# Reshaping a minibinder for an N-acetyltransferase

A tryptophan on a target loop, between a leucine and a glutamate, marks this site on an N-acetyltransferase from Bacteroidota. Facing it is a helical minibinder of 68 residues. All structures and outcomes here are computed, not measured.

Target: MNTTIPKSYQIETPRFRLRIPSEADIPFVFSASRYEGFNDGMLWEPPESIEELKAPLSRSISAWQKGEGFSFTVDDKKTNQPLGRISIRITKEPGRWNVGFWTHPESQGKGIMTECLKAVLAFGFEKLMAEKIEACHALWNVASEKVLKRNGMQFEKYLEKGFLKKGKWVPENLLVITRSEWEKIR

Starting binder: MTEDERVRRRMRRILREDFPSADIRAALLDLFDTNAEFRERLRQALDLDDDEFTRQLRLAYNKDEYYV

The predicted pose of the binder on its target:
Amino acid sequence: MNTTIPKSYQIETPRFRLRIPSEADIPFVFSASRYEGFNDGMLWEPPESIEELKAPLSRSISAWQKGEGFSFTVDDKKTNQPLGRISIRITKEPGRWNVGFWTHPESQGKGIMTECLKAVLAFGFEKLMAEKIEACHALWNVASEKVLKRNGMQFEKYLEKGFLKKGKWVPENLLVITRSEWEKIR
Amino acid sequence: MTEDERVRRRMRRILREDFPSADIRAALLDLFDTNAEFRERLRQALDLDDDEFTRQLRLAYNKDEYYV
Repeated sequence: MNTTIPKSYQIETPRFRLRIPSEADIPFVFSASRYEGFNDGMLWEPPESIEELKAPLSRSISAWQKGEGFSFTVDDKKTNQPLGRISIRITKEPGRWNVGFWTHPESQGKGIMTECLKAVLAFGFEKLMAEKIEACHALWNVASEKVLKRNGMQFEKYLEKGFLKKGKWVPENLLVITRSEWEKIR
Repeated sequence: MTEDERVRRRMRRILREDFPSADIRAALLDLFDTNAEFRERLRQALDLDDDEFTRQLRLAYNKDEYYV
């Protein structure tokens, strides 16, 4: 049914609205990159200008149109302000999708991604017909680990070479939830 | 054969098998040719199996969508 997801598609949770990113989000994304510590958990080197964020946005929209990845800006329903980003994208394994997210530093600690991940898991299993959804967290990132585990994701594999940051490998844990596991807790 | 030549050969095979978009394949090969940090990352990834190596390629392409 949902092999094509229109750009106007939105996911709603009790507090948030998830929508395709737009150029209006670029200053918001740039602002997050200015906070100390934020970029330690991002694969990018922080952008030096808003111009550097135009190509990533274009790629995320292209991926959405191709059905290869769906990036969502998380808006607060009450203020209509962006709070973060959550994405789901294909992997090499058919039926296996990968999730990633970040919350703007000024909005962290408010349970935003626990609520949003629940909705994105439902989107992946129900609209994308996923069989399995994975996510990684750096070993030091207890907050992300809690979000994943609160949503029923379970340890599958240790990745000693998770991602390279400033010449050093950051180890990660890979967590997974299957469709059958998700159906038991939905 | 140099490590970079081994990496490039492995990339070409995996890109052909697992990355159907010609635009994405070309972008990743261009990134390899122009970005020393990406080359070094993939050199250090040569001992990983194909699934983990493919993951490193996908991280480079999807960098604005990932987190810790």

Each mutant is made from, and compared with, the best binder so far, called the working design. Substitutions are always the binder's, and carry forward only where stated.

## Tyrosine in place of Arg41, proline of Lys63, asparagine of Tyr67

Arg41, in helix 3, touches target Leu164. In the tail, Lys63 has no steady partner and Tyr67 meets target Gly100 and Phe101. Is binding better after these substitutions, or not?

Prediction: Better, yes, and this becomes the working design. Tyr41 adds target Leu43 and a hydrogen bond to Leu164's backbone, Pro63 meets target Trp44 and Pro56, and Asn67 hydrogen-bonds to target Cys136's backbone. Any of these could contribute.

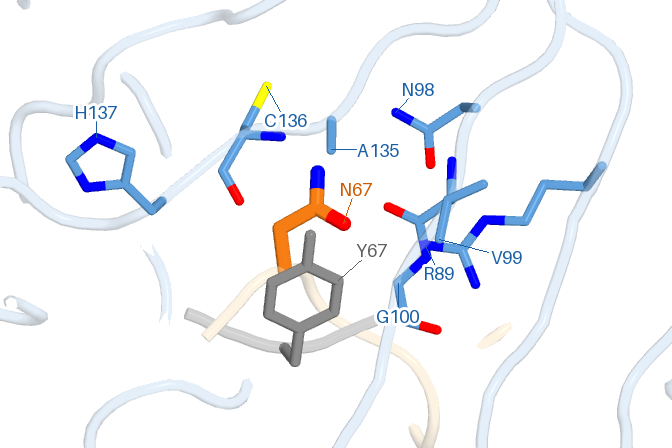
Asparagine (orange) in place of Tyr67 (gray), with target residues including Gly100 and Cys136 in blue. Only one of the repeated predictions is pictured each time, with dashes for its possible hydrogen bonds; the text counts only contacts that most of the models share.

## Proline in place of Asp51

Asp51, in helix 4, forms a salt bridge with target Lys92. Does binding get worse or better with proline?

Prediction: Far worse, most likely. No reliable pose emerges. Proline removes the charge and may distort the helix.

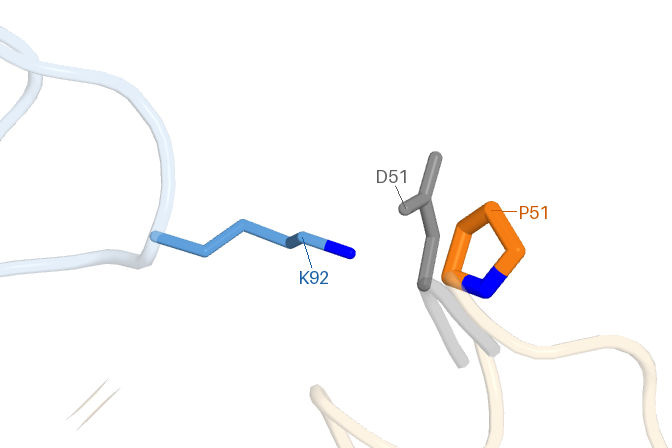
Proline in place of Asp51, overlaid on the earlier pose beside target Lys92.

## Phenylalanine in place of Ala45

Ala45, in helix 3, rests against target Trp169. Is the phenylalanine mutant a tighter or looser binder?

Prediction: Much looser, with no dependable placement. The ring probably needs more room than this spot offers.

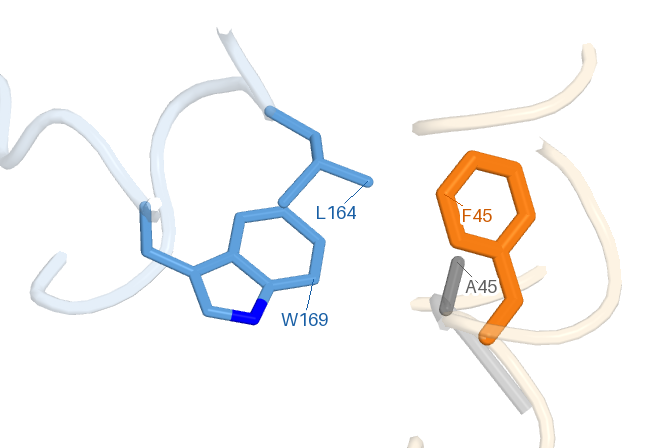
Phenylalanine in place of Ala45, with target Leu164 and Trp169.

## Histidine in place of Tyr41

Tyr41 touches target Leu43 and hydrogen-bonds to target Leu164. How would histidine change the interaction?

Prediction: It likely wouldn't. His41 lies against target Leu164 and Trp169, perhaps offsetting the lost contacts. Tyrosine stays.

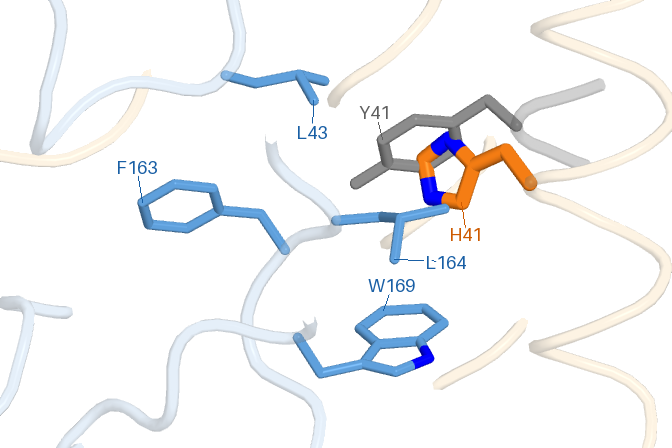
Histidine in place of Tyr41, with target Leu43, Leu164 and Trp169.

## Glutamate in place of Asp23, Asp51 and Asn67

Asp23, in helix 2, pairs with target Lys66, Asp51 with target Lys92, and Asn67 with target Cys136. Does the binder bind better with glutamates?

Prediction: No, worse. Glu23 keeps its salt bridge, Glu51 loses its own and nears target Glu93, and Glu67 moves to target Gly41, Met42 and Phe101. Repulsion at position 51 may contribute.

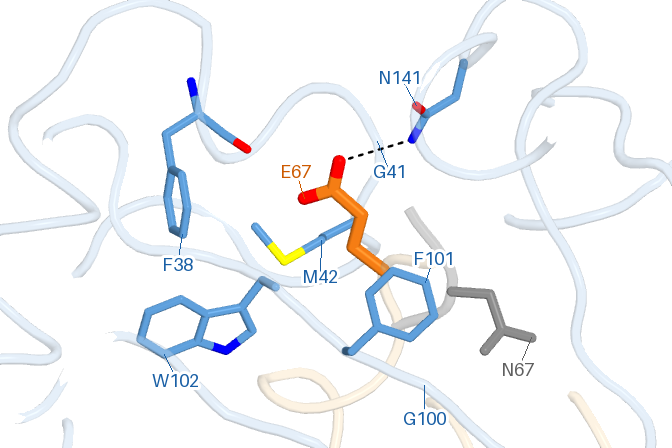
Glutamate in place of Asn67, with target Gly41, Met42 and Phe101.

## Lysine in place of Asn62

Asn62, in the tail, grazes target Arg89. Does the lysine mutant show enhanced affinity?

Prediction: No, greatly diminished. Lys62 reaches target Arg59 and sits near Arg89, so positive charges probably repel.

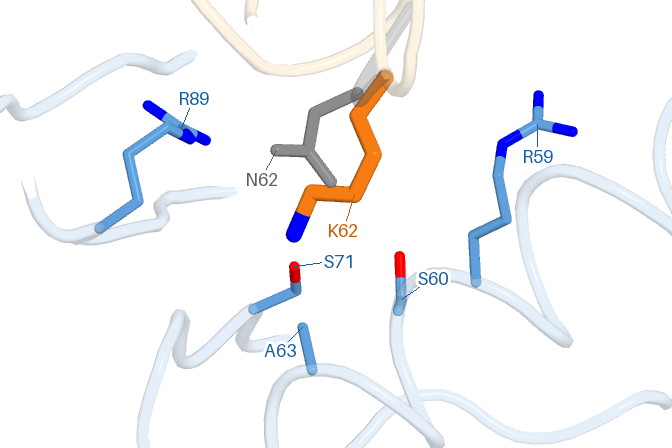
Lysine in place of Asn62, with target Arg59 and Arg89.

## Isoleucine in place of Leu31, tyrosine of Leu48, methionine of Arg55

Leu31, in helix 2, touches target Trp44, and loop residue Leu48 meets target Lys161 and Trp169. Arg55, in helix 4, engages the target's Leu159, Gly162 backbone and Glu172 charge. Is binding better afterward, or not?

Prediction: Not. It's far worse, without a credible pose. Methionine cannot reproduce arginine's salt bridge, though the other substitutions may also matter.

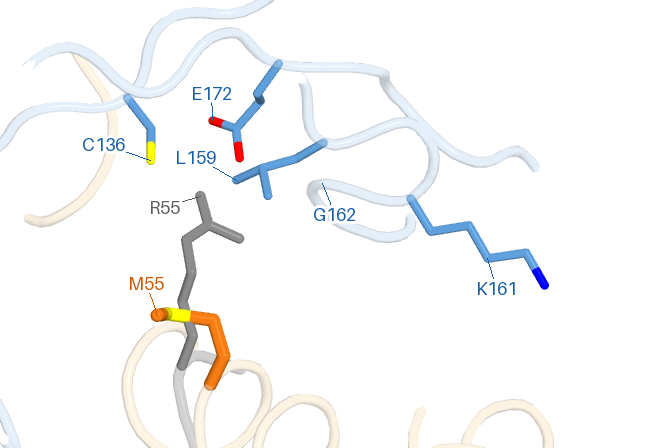
Methionine in place of Arg55, with target Leu159, Gly162 and Glu172.

## Glutamate in place of Leu59

Leu59, in helix 4, lies against target Leu43. Does glutamate make binding worse or better?

Prediction: Much worse, most likely. The binder finds no settled position, plausibly because burying a charge against leucine is costly.

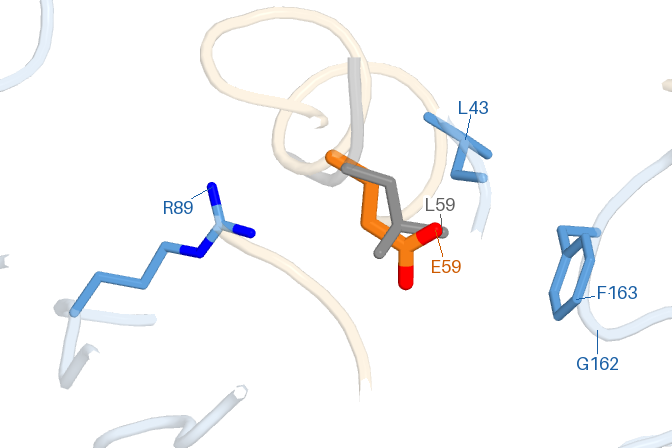
Glutamate in place of Leu59, with target Leu43 and Phe163.

## Aspartate in place of Ser21, isoleucine of Leu59, tyrosine of Asn67

Ser21's loop backbone hydrogen-bonds to target Glu68, while Leu59 and Asn67 meet target Leu43 and Cys136. Is this mutant tighter or looser?

Prediction: Looser, and the pose shifts. Asp21 pairs with target Lys66 as binder Asp23 lets go. Ile59 keeps its partner, and Tyr67 spreads over target Met42, Arg85 and Gly100 through Trp102. The new salt bridge may merely replace the old.

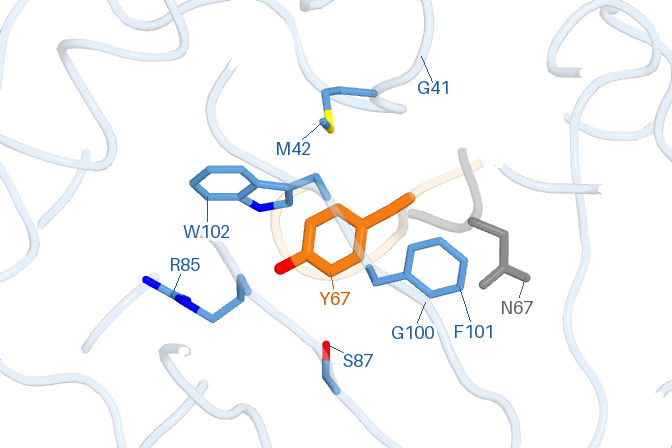
Tyrosine in place of Asn67, with target Met42, Arg85 and Trp102.

## Threonine in place of Ile24, isoleucine of Leu59, tyrosine of Asn67

Ile24, in helix 2, touches target Glu68; Leu59 and Asn67 meet target Leu43 and Cys136. How would these substitutions change the interaction?

Prediction: They would weaken it. Thr24 hydrogen-bonds to target Lys66, which binder Asp23 loses. Ile59 keeps its partner, while Tyr67 meets target Gly41, Met42, Phe101 and Trp102. The recurring isoleucine and tyrosine are suspects, but neither is isolated.

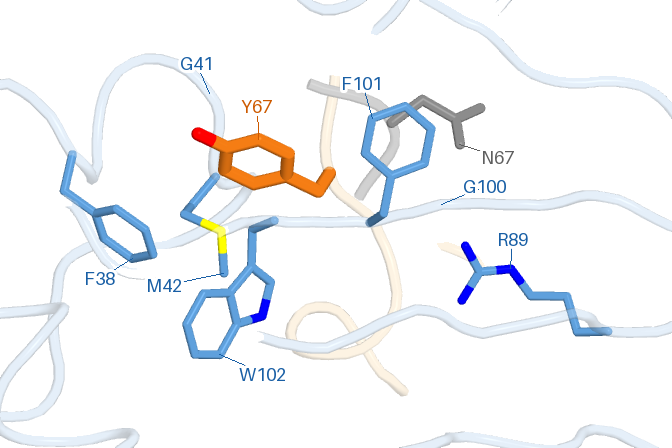
Tyrosine in place of Asn67, with target Gly41, Met42 and Phe101.

## Glutamate in place of Tyr41, tyrosine of Asn62 and Asn67

Tyr41 spans target Leu43 and Leu164, Asn62 brushes target Arg89, and Asn67 meets target Cys136. Does this mutant bind better?

Prediction: No, far worse. Glu41 keeps only its packing against Leu164. Tyr62 rests on Arg89, and Tyr67 on target Phe101, Trp102 and Ser144. An acid beside leucines is one plausible cost.

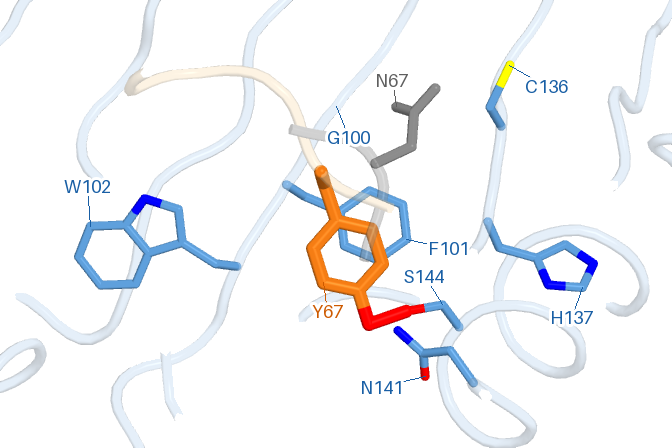
Tyrosine in place of Asn67, with target Phe101, Trp102 and Ser144.

## Glutamate in place of Phe38, leucine of Ala45, isoleucine of Leu59

Phe38, in helix 3, touches target Trp44; Ala45 and Leu59 meet target Trp169 and Leu43. Is affinity enhanced in this mutant?

Prediction: No, sharply diminished, and the pose is uncertain. Lost aromatic packing or crowding at position 45 could be responsible.

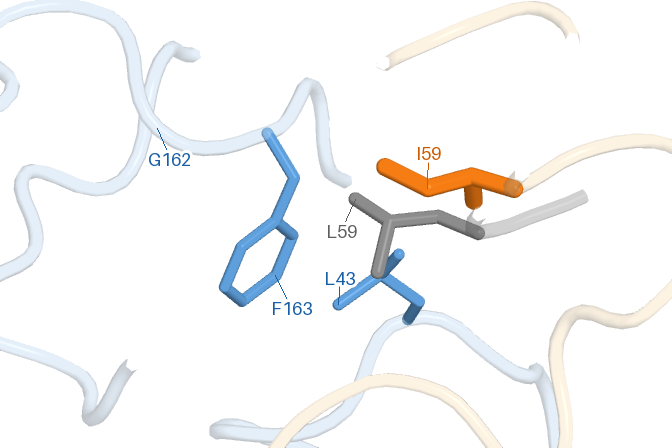
Isoleucine in place of Leu59, with target Leu43 and Phe163.

## Glutamine in place of Glu37, aspartate of Tyr41, arginine of Leu48

Glu37, in helix 3, touches target Trp44. Tyr41 covers target Leu43 and Leu164, and Leu48 meets target Lys161 and Trp169. Is binding better afterward, or not?

Prediction: Not. It's much worse, with no convincing arrangement. Aspartate beside leucines and arginine beside lysine both seem poorly matched.

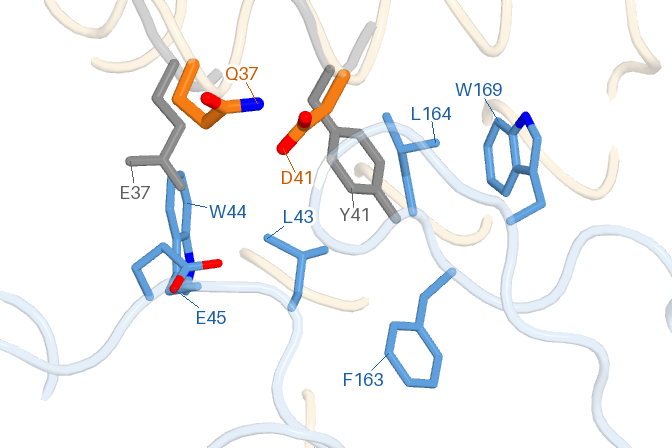
Aspartate in place of Tyr41 and glutamine in place of Glu37, overlaid on the earlier pose with target Trp44 and Leu164.

## Valine in place of Tyr41, glutamate of Asp50, aspartate of Tyr61

Tyr41 spans target Leu43 and Leu164. In helix 4, Asp50 grazes target Lys92 and Tyr61 rests on target Arg59. Does binding get worse or better?

Prediction: Most likely neither. Val41 retains Leu164, Glu50 remains marginal, and Asp61 forms a salt bridge with Arg59. Gains and losses may cancel.

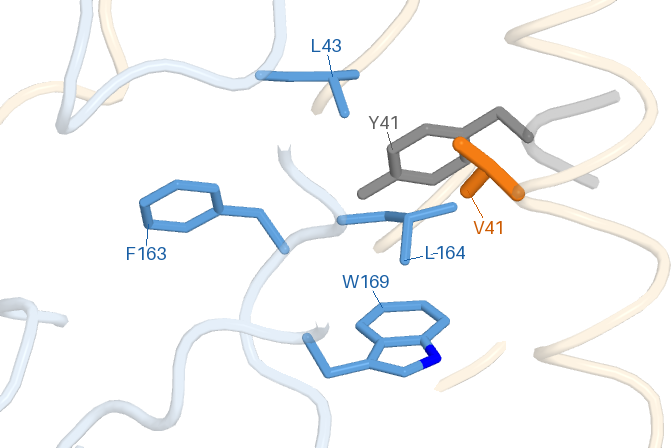
Valine in place of Tyr41, with target Leu43 and Leu164.

## Valine in place of Arg55

Arg55 lies along target Leu159, hydrogen-bonds to target Gly162 and pairs with target Glu172. Is the valine mutant tighter or looser?

Prediction: Far looser, with no trustworthy pose. This isolates position 55, where arginine's reach and charge probably matter.

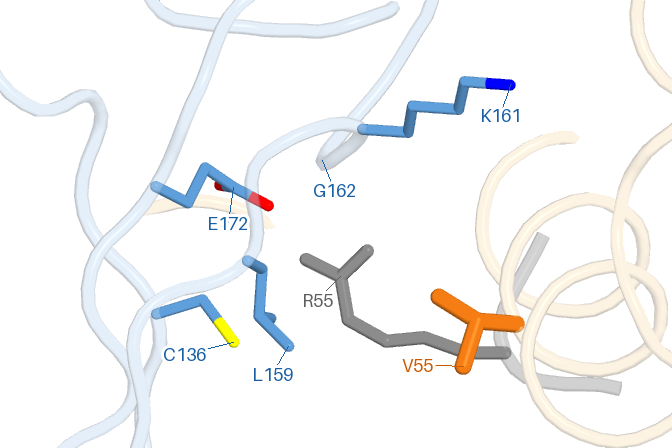
Valine in place of Arg55, with target Leu159, Gly162 and Glu172.

## Tryptophan in place of Thr54

Thr54, in helix 4, touches target Lys92. How would tryptophan change the interaction?

Prediction: It would strengthen it, giving a new working design. Trp54 covers target Thr91 as well as Lys92. The added contact may help, but so may removing threonine, whose branched side chain suits helices poorly.

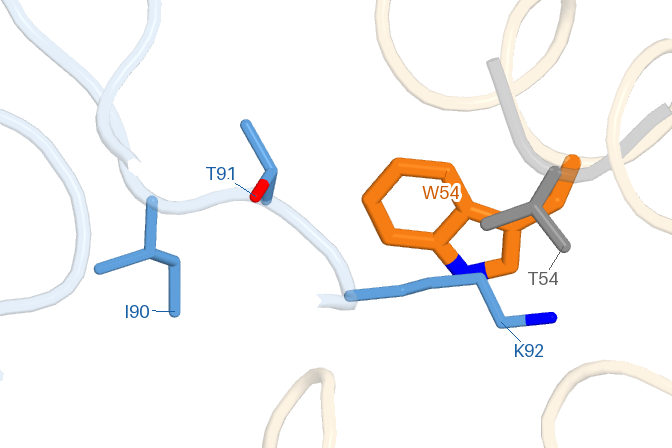
Tryptophan in place of Thr54, with target Thr91 and Lys92.

## Serine in place of Trp54, aspartate of Glu65, alanine of Val68

Trp54 covers target Thr91 and Lys92. In the tail, Glu65 skims the target around Met42 and Trp102, and Val68 around Asn141. Does this mutant bind better?

Prediction: Yes, better, and all three substitutions carry forward. Ser54 has no steady partner, while Asp65 and Ala68 touch the target only lightly. The contacts don't explain the gain, but tryptophan's packing appears dispensable in this combination.

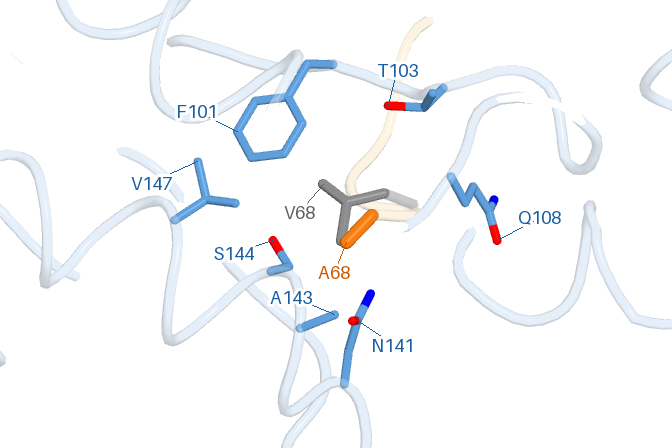
Alanine in place of Val68, with target Thr103, Asn141 and Ser144.

## The resulting binder

That last mutant is the best overall, predicted to bind far better than the start. It carries Tyr41, Ser54, Pro63, Asp65, Asn67 and Ala68.

Final binder: MTEDERVRRRMRRILREDFPSADIRAALLDLFDTNAEFREYLRQALDLDDDEFSRQLRLAYNPDDYNA

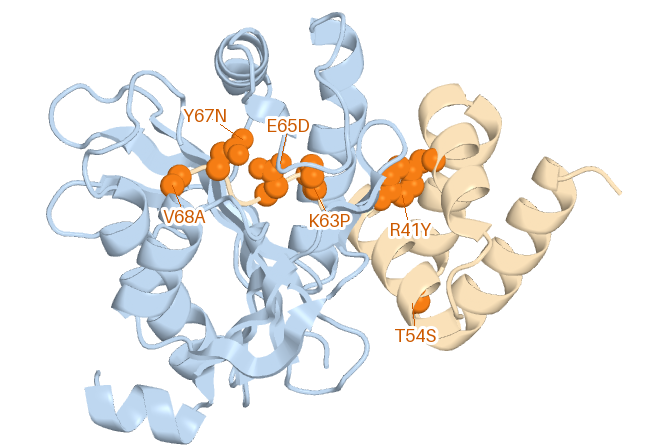
The final complex, with the target pale blue, the binder pale orange and the substituted side chains as orange spheres.

## What this target wants

The predictions favor nonpolar cover for the target's Trp44 and Trp169. Binder Leu31 and Phe38 meet the first, and Leu48 and a small Ala45 the second. Near target Leu43 and Leu164, they favor binder Leu59 and an uncharged residue at 41, where histidine does about as well as tyrosine.

Around this patch they favor complementary charges: binder Arg55 with target Glu172, binder Asp18 and Asp51 with target Lys92, and binder Asp23 with target Lys66. The tail supplies polar contacts, with Asp64 finally hydrogen-bonding to target Ser87 and Trp102, and Asn67 to the target backbone at Phe38 and Phe101.

Single substitutions in the binder argue against proline at 51, phenylalanine at 45, valine at 55, glutamate at 59 and lysine at 62. Acids at 38 or 41, isoleucine at 59, and tyrosine or glutamate at 67 also look unfavorable, though that evidence comes only from combined substitutions.